The target is a metal-dependent hydrolase from Bacteroidota.

Target sequence: MNEKDQYPIGRYKENLELHQQMQQQWIATIASLPFRIKEEAQSLTQLQLDTPYRENGWTVRQVIHHLADSNINCFARIKFALTEENPSIKPFAEKPWADLFDAKLTDIEPSLKILEGIHERWVALLENLEEKDWQKSFFHPELQKNQTIAQAMDKYSWHCKHHLAHIVNTKEKMGWN

Starting minibinder: SAELRRRLERVLRINEKAREILNAALAEAQASGTPSAPEKIEIIRFNLKVTDERIALIERLLARL

Modelled complex:
């Protein structure tokens, strides 16, 4: 198994020094992802979609559905953090979710629409946060730690780029361009 | 459509602002001479590459409208 295939932009490194300038990068990542995923994936055949991005990895189809599932959860966690006092969130089991019928076998168009709709609202939300809002947090019981909205955005911006790279690199490796 | 154009133009402006901020950060890191500067520069250059790719995509999509 090639480490580069699994982590094409490296593993996530938590940055405890989060600067205001990072906010614009996170917003740009979220704003751009639906258009970039659609450009990379909308013309892929069913056979191409069902190709694993690495040996024993998820298919491209599963990666796209996982992005939608993950970003639904992140958007909800941010809203919980903004509306409640450090609420405990429910972690979701990524691998079992990716193995459900709707992630494994369903066409990608519903998830492309989910990304489009969720990310448009997500950008609008983030652009209207005050500085104090970025420090609001939720508790992640699996990690046993609090995460601020800023910390969540840093992780999920990496996550978006991480899975986009899985799709792009698979297309390049297979010569589907 | 007029709505798609407005959305694409907004995403373009968001990324152009991100590029401006990244270029300023790059100039600061290059001038600093601190031990962490090489790692900061690498991260900034990666983010600039990603941002430039987004801008190119959005400009192509706008040109097709």
């Amino acid at each position: 198994m090639n480490e580069k295939d699994q982590y094409p932009i490296g593993r996530y490194k938590e940055n405890l020094e989060l600067h205001q300038q990072m906010q614009q990068q996170w917003i740009a990542t979220i704003a751009s992802l639906p258009f970039r995923i659609k450009e990379e994936a909308q013309s892929l055949t069913q056979l191409q979609l069902d190709t694993p991005y690495r040996e024993n990895g998820w298919t491209v189809r599963q990666v796209i559905h996982h992005l939608a599932d993950s970003n639904i959860n992140c958007f909800a966690r941010i809203k919980f953090a903004l509306t409640e006092e450090n609420p405990s969130i429910k972690p979701f089991a990524e691998k079992p979710w990716a193995d459900l019928f709707d992630a494994k076998l369903t066409d990608i168009e519903p998830s492309l629409k989910i990304l489009e709709g969720i990310h448009e609202r997500w950008v609008a939300l983030l652009e209207n946060l005050e500085e104090k809002d970025w420090q609001k947090s939720f508790f992640h019981p699996e990690l046993q730690k609090n995460q601020t909205i800023a910390q969540a955005m840093d992780k999920y911006s990496w996550h978006c780029k991480h899975h986009l790279a899985h799709i792009v690199n698979t297309k390049e490796k297979m010569g589907w361009n | 459509s007029a709505e798609l154009r407005r959305r694409l133009e907004r995403v373009l402006r968001i990324n152009e602002k991100a590029r401006e901020i990244l270029n300023a950060a790059l100039a600061e890191a290059q001038a600093s001479g601190t031990p962490s500067a090489p790692e900061k520069i690498e991260i900034i250059r990666f983010n600039l590459k990603v941002t430039d790719e987004r801008i190119a995509l959005i400009e192509r999509l706008l040109a097709r409208l």

Every structure and binding outcome here is predicted by computation, and none has been measured.

## Thr51Leu

Thr51Leu, in the binder's second helix, decreases predicted affinity relative to the starting design. The threonine only grazes target Gln25, and the leucine comes just within reach of target Ala28, so the larger hydrophobic group finds little to cover. Binder Ala18 trades a backbone hydrogen bond with target Gln25 for packing on Gln24, while binder Leu57 and Ile58 leave target Phe35. A small polar residue may suit this spot better. The starting design remains the current lead.

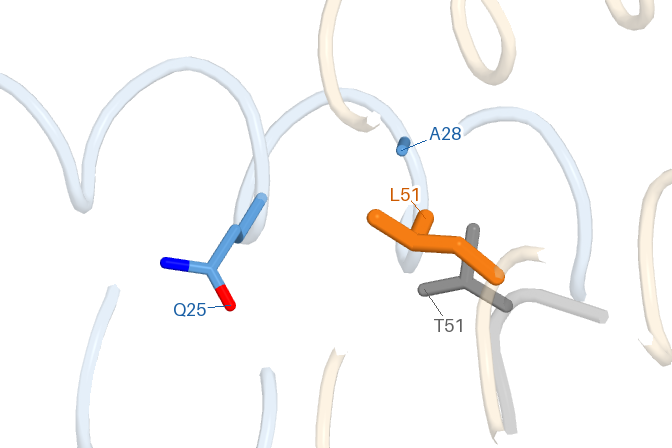
Thr51Leu, with the old side chain in gray, the new one in orange, and target Gln25 and Ala28 in blue. Dashes in these pictures mark polar contacts in a single prediction; the text goes by what most predictions agree on, which may be fewer bonds.

## Leu22Lys

The calculation strongly disfavors Leu22Lys, in the first helix. Both side chains lie against target Gln25, but the mutant loses more distant contacts: binder Val11 comes off target Ser32 and Phe35, and binder Arg64 loses its salt bridge to target Glu39. Putting a charge where leucine packs may shift how the whole binder sits. Leu22 stays.

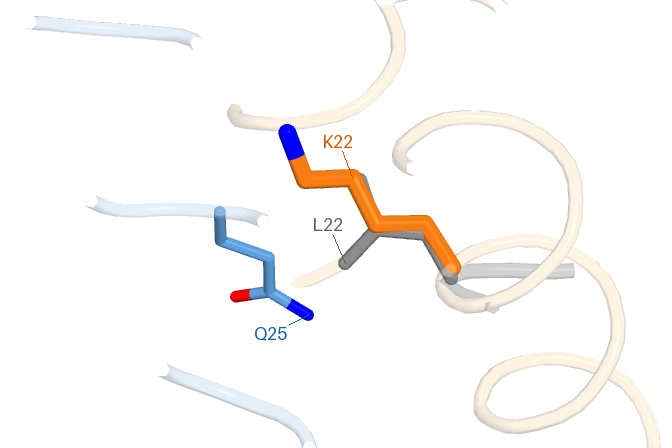
Leu22Lys beside target Gln25.

## Ile14Ala

With Ile14Ala, the design is far less likely to bind, by the model. From the middle of the first helix, the isoleucine covers target Ile27, Ala28 and Ala31 and makes a backbone hydrogen bond to Gln24. The mutant cannot be placed reliably on the target, so its contacts are unknown. Most likely a methyl group is too small to cover this hydrophobic patch. The substitution is dropped.

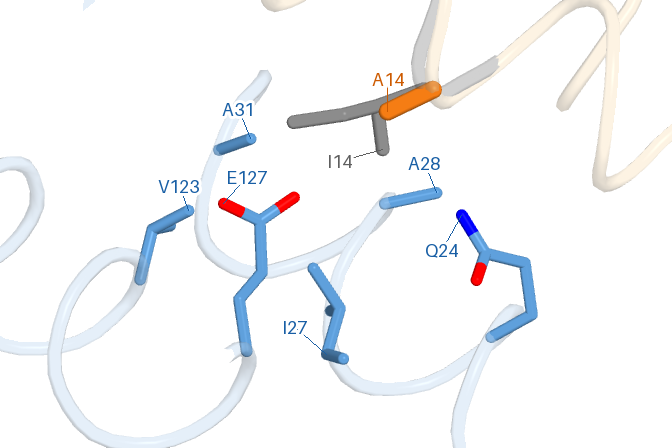
Ile14Ala overlaid on the earlier design's pose, with target Gln24, Ile27, Ala28, Ala31, Val123 and Glu127.

## Ala29Val

Ala29Val increases predicted affinity, and this mutant becomes the current lead. Neither residue, late in the first helix, keeps a consistent contact with the target, so the interface does not explain the gain.

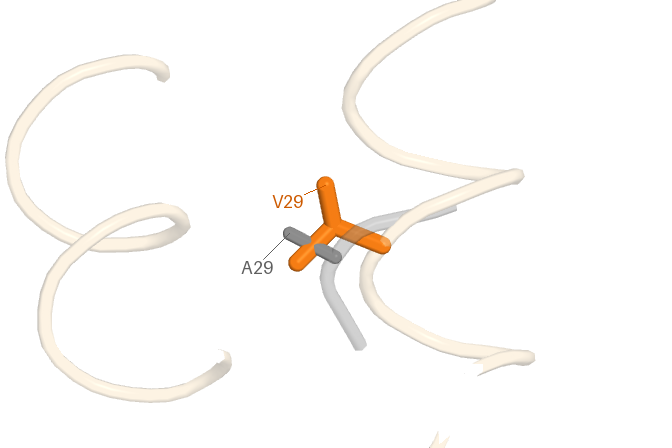
Ala29Val, with no target residue near enough to draw.

## Glu53Trp

Glu53Trp, in the second helix, sharply decreases predicted affinity. In the current lead the glutamate only brushes target Arg36, although the two form a salt bridge in the starting design. Tryptophan packs against that arginine, but binder Leu57 leaves target Phe35, and binder Arg54 ends up near the similarly charged target Lys161. Lost charge complementarity and added bulk are both plausible causes. Glu53 is kept.

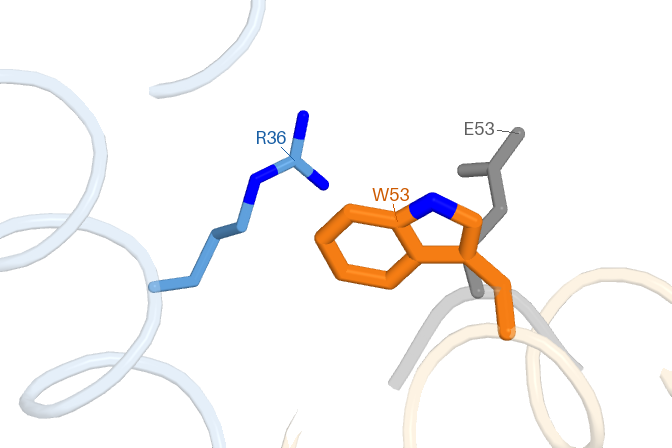
Glu53Trp next to target Arg36.

## Leu22Met

Leu22Met leaves predicted affinity about where it is. Methionine rests on target Gln25 as leucine does, and binder Phe46 picks up target Ile9. Taken with the lysine result, this suggests that the position accepts a long, flexible side chain provided it is nonpolar. The current lead keeps its leucine.

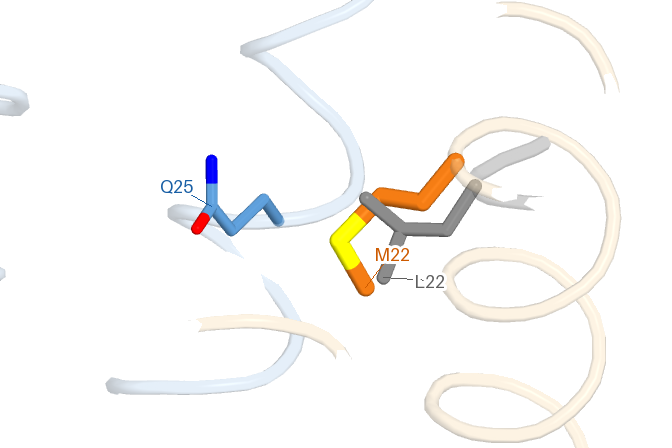
Leu22Met with target Gln25.

## Arg7Lys

Arg7Lys, early in the first helix, is favored by the calculation and joins Val29 in the current lead. Both residues form a salt bridge with target Glu120. The new contacts lie far away, where binder Ala25, Glu39 and Lys40 meet target Gln21, Lys13 and Glu17, respectively. Lysine may preserve the charge pair while letting the helices settle differently. Binder Leu57 and Ile58 lose target Phe35 here too, so that loss alone is a poor explanation for the earlier setbacks.

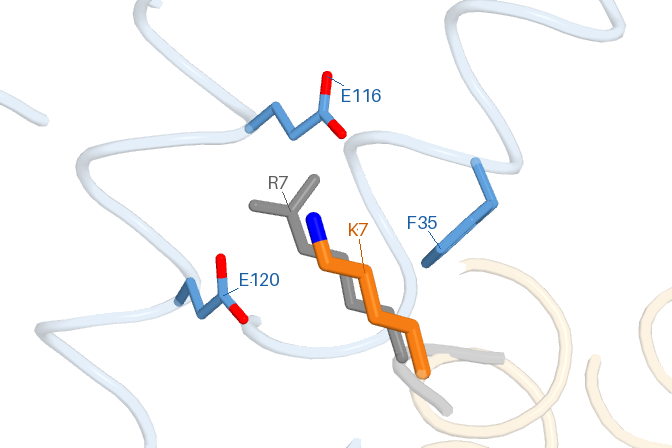
Arg7Lys with target Phe35, Glu116 and Glu120.

## Ala18His

Ala18His makes binding much less likely, by the model. The alanine, on the first helix, sits against target Gln24, whereas histidine touches Gln24, Gln25 and Ala28. Although binder Ile58 regains target Phe35, binder Leu22, Ala25 and Glu39 come away from target Gln25, Gln21 and Lys13. The ring probably acts as a wedge, making its own contacts at its neighbors' expense. Ala18 stays.

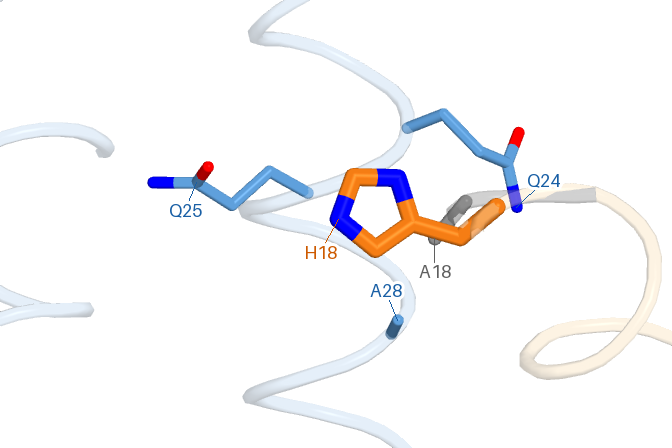
Ala18His among target Gln24, Gln25 and Ala28.

## Arg54Gln

With Arg54Gln, in the second helix, predicted affinity increases. The arginine hydrogen-bonds to target Thr29 and lies against Thr29 and Ser32. Glutamine keeps Ser32 and both packs against and hydrogen-bonds to target Arg36. Elsewhere, binder Thr51 gains a hydrogen bond to target Gln25, while some packing is lost, including binder Val11 on target Phe35. A neutral amide plausibly suits a surface carrying Arg36 and Lys161 better than another positive charge does. The current lead now carries Lys7, Val29 and Gln54.

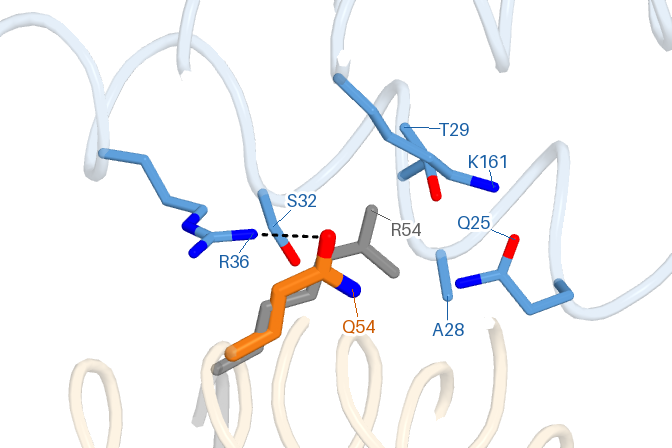
Arg54Gln with target Gln25, Ala28, Thr29, Ser32, Arg36 and Lys161.

## Arg64Lys

The calculation is indifferent to Arg64Lys, near the binder's C-terminus. Arginine forms a salt bridge with target Glu39, while lysine finds no lasting partner. That pair seems to contribute little, as is common for salt bridges exposed to water. The substitution is not carried forward.

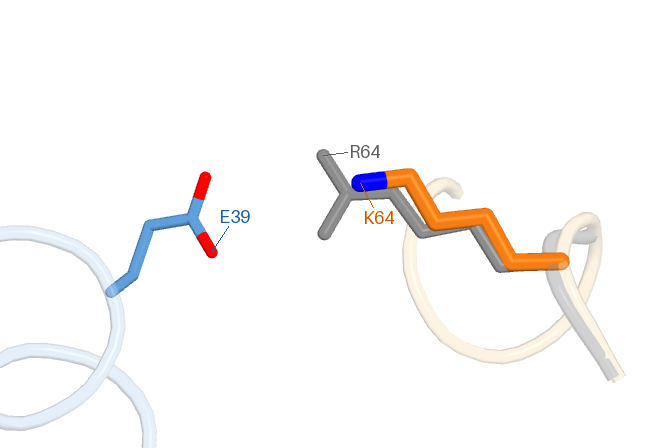
Arg64Lys near target Glu39.

## Leu57Ile

The Leu57Ile mutant is about as likely to bind as the current lead, by the model. Leucine reaches from the second helix to target Phe35, Arg36 and Glu39, and isoleucine retains only Arg36. A new hydrogen bond from binder Gln54 to target Thr29 may compensate, or the lost packing may matter little. Leu57 is retained.

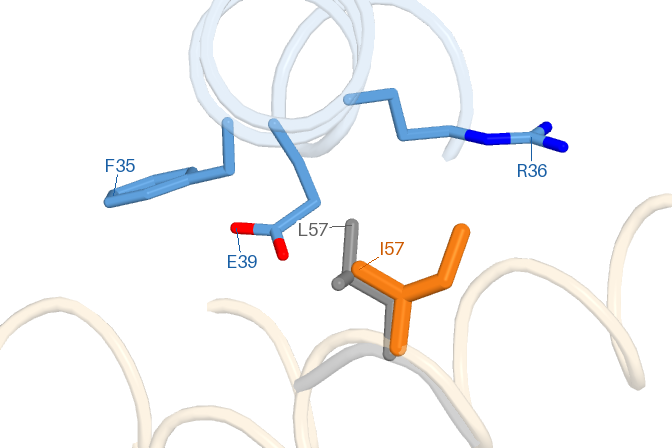
Leu57Ile with target Phe35, Arg36 and Glu39.

## Ile14His

Ile14His produces no real change in predicted affinity. Histidine preserves the backbone hydrogen bond to target Gln24 and the packing on Ile27, Ala28 and Glu127. It also reaches target Val123 and adds hydrogen bonds to Gln24 and Glu127. Set against alanine, this suggests that filling the space matters more than being strictly aliphatic. The extra hydrogen bonds may only repay the cost of taking a polar ring out of water. Ile14 stays.

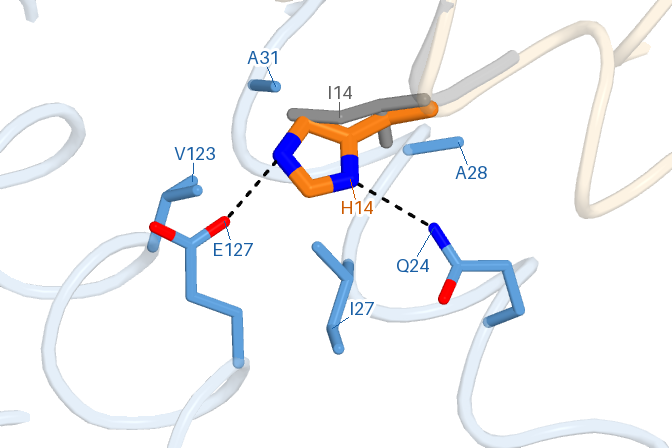
Ile14His among target Gln24, Ile27, Ala28, Ala31, Val123 and Glu127.

## Ile21Gln

Ile21Gln, in the first helix, is neither favored nor disfavored by the calculation. Isoleucine touches target Gln21 and Gln24, and the new glutamine keeps only the latter. This polar stretch of the target apparently does not require a hydrophobic partner here. The current lead is unchanged.

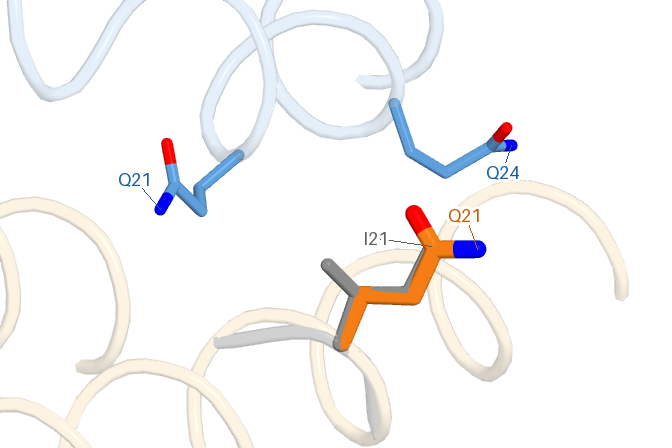
Binder Ile21Gln beside target Gln21 and Gln24.

## Val29Ala

Val29Ala reverses the earlier substitution, and predicted affinity holds roughly level. Again neither residue has a stable target contact, though binder Glu28 and Ser36 gain hydrogen bonds to target Gln21 and Glu17. Valine's earlier advantage may depend on the surrounding sequence or reflect variation between predictions. The current lead keeps Val29.

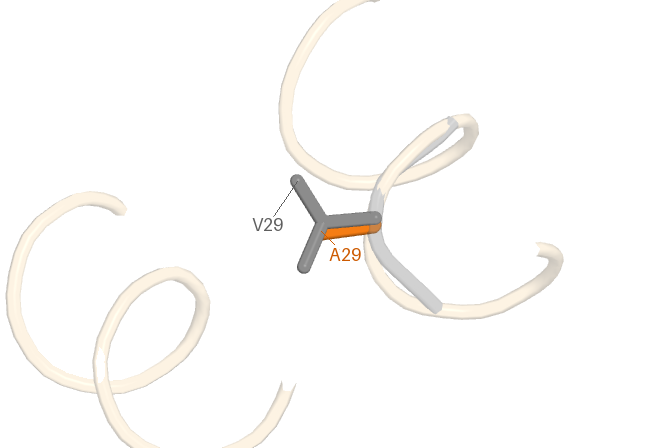
Val29Ala, with no target residue close enough to show.

## Val50Ala

Val50Ala, in the second helix, makes little difference to predicted affinity. Both side chains contact target Lys161. Binder Phe46 now meets that lysine too, while binder Ile14 loses target Glu127. Valine's extra bulk appears dispensable, but the substitution is not adopted.

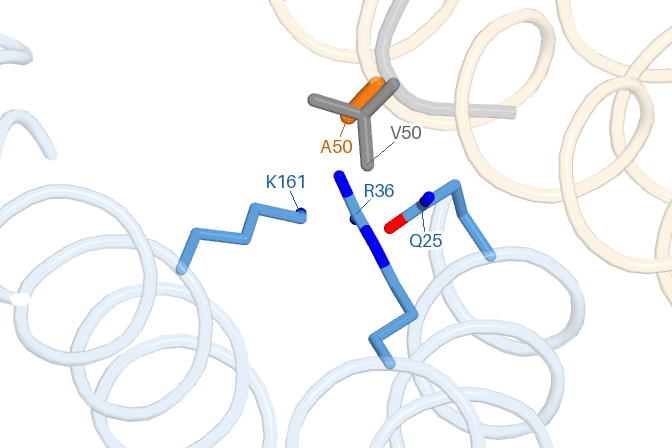
Val50Ala with target Gln25, Arg36 and Lys161.

## The resulting design

The best design overall combines Arg7Lys, Ala29Val and Arg54Gln, and its predicted affinity is far above that of the starting minibinder.

Final sequence: SAELRRKLERVLRINEKAREILNAALAEVQASGTPSAPEKIEIIRFNLKVTDEQIALIERLLARL

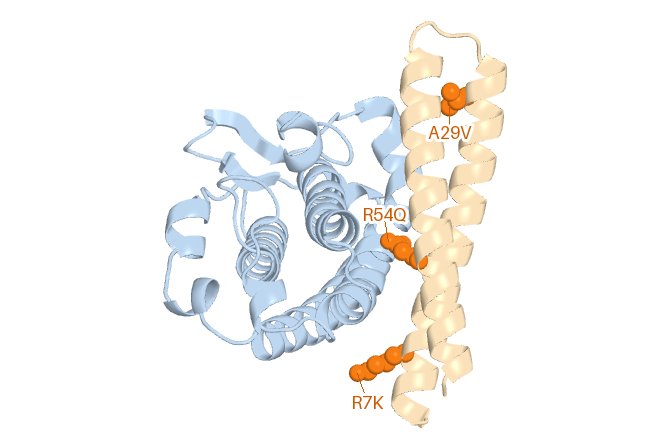
The whole final complex, with the target in pale blue, the binder in pale orange, and the Arg7Lys, Ala29Val and Arg54Gln side chains as orange spheres.

On the binder's first helix, the predictions favor a close fit. Position 14 needs a substantial side chain, isoleucine or histidine, over target Ile27 and Ala28. Position 18 does better small, against target Gln24 and Gln25, and position 22 does better nonpolar, as leucine or methionine. Binder Lys7 pairs with target Glu116 and Glu120 in the final model and is preferred to arginine. Binder Arg10 on target Glu127, Val11 and Asn15 around target Ser32, and Leu8, Ile58 and Leu61 around target Phe35 also form part of the interface, though their importance is untested.

On the second helix, the calculation favors acidic or neutral polar partners for target Arg36, namely Glu53 and Gln54, and threonine over leucine at 51, near target Gln25. Binder positions 21, 50, 57 and 64 tolerate the substitutions tried. The predictions argue against shrinking position 14 to alanine, crowding 18, placing a positive charge at 22 or 54, and exchanging the acid at 53 for a bulky aromatic.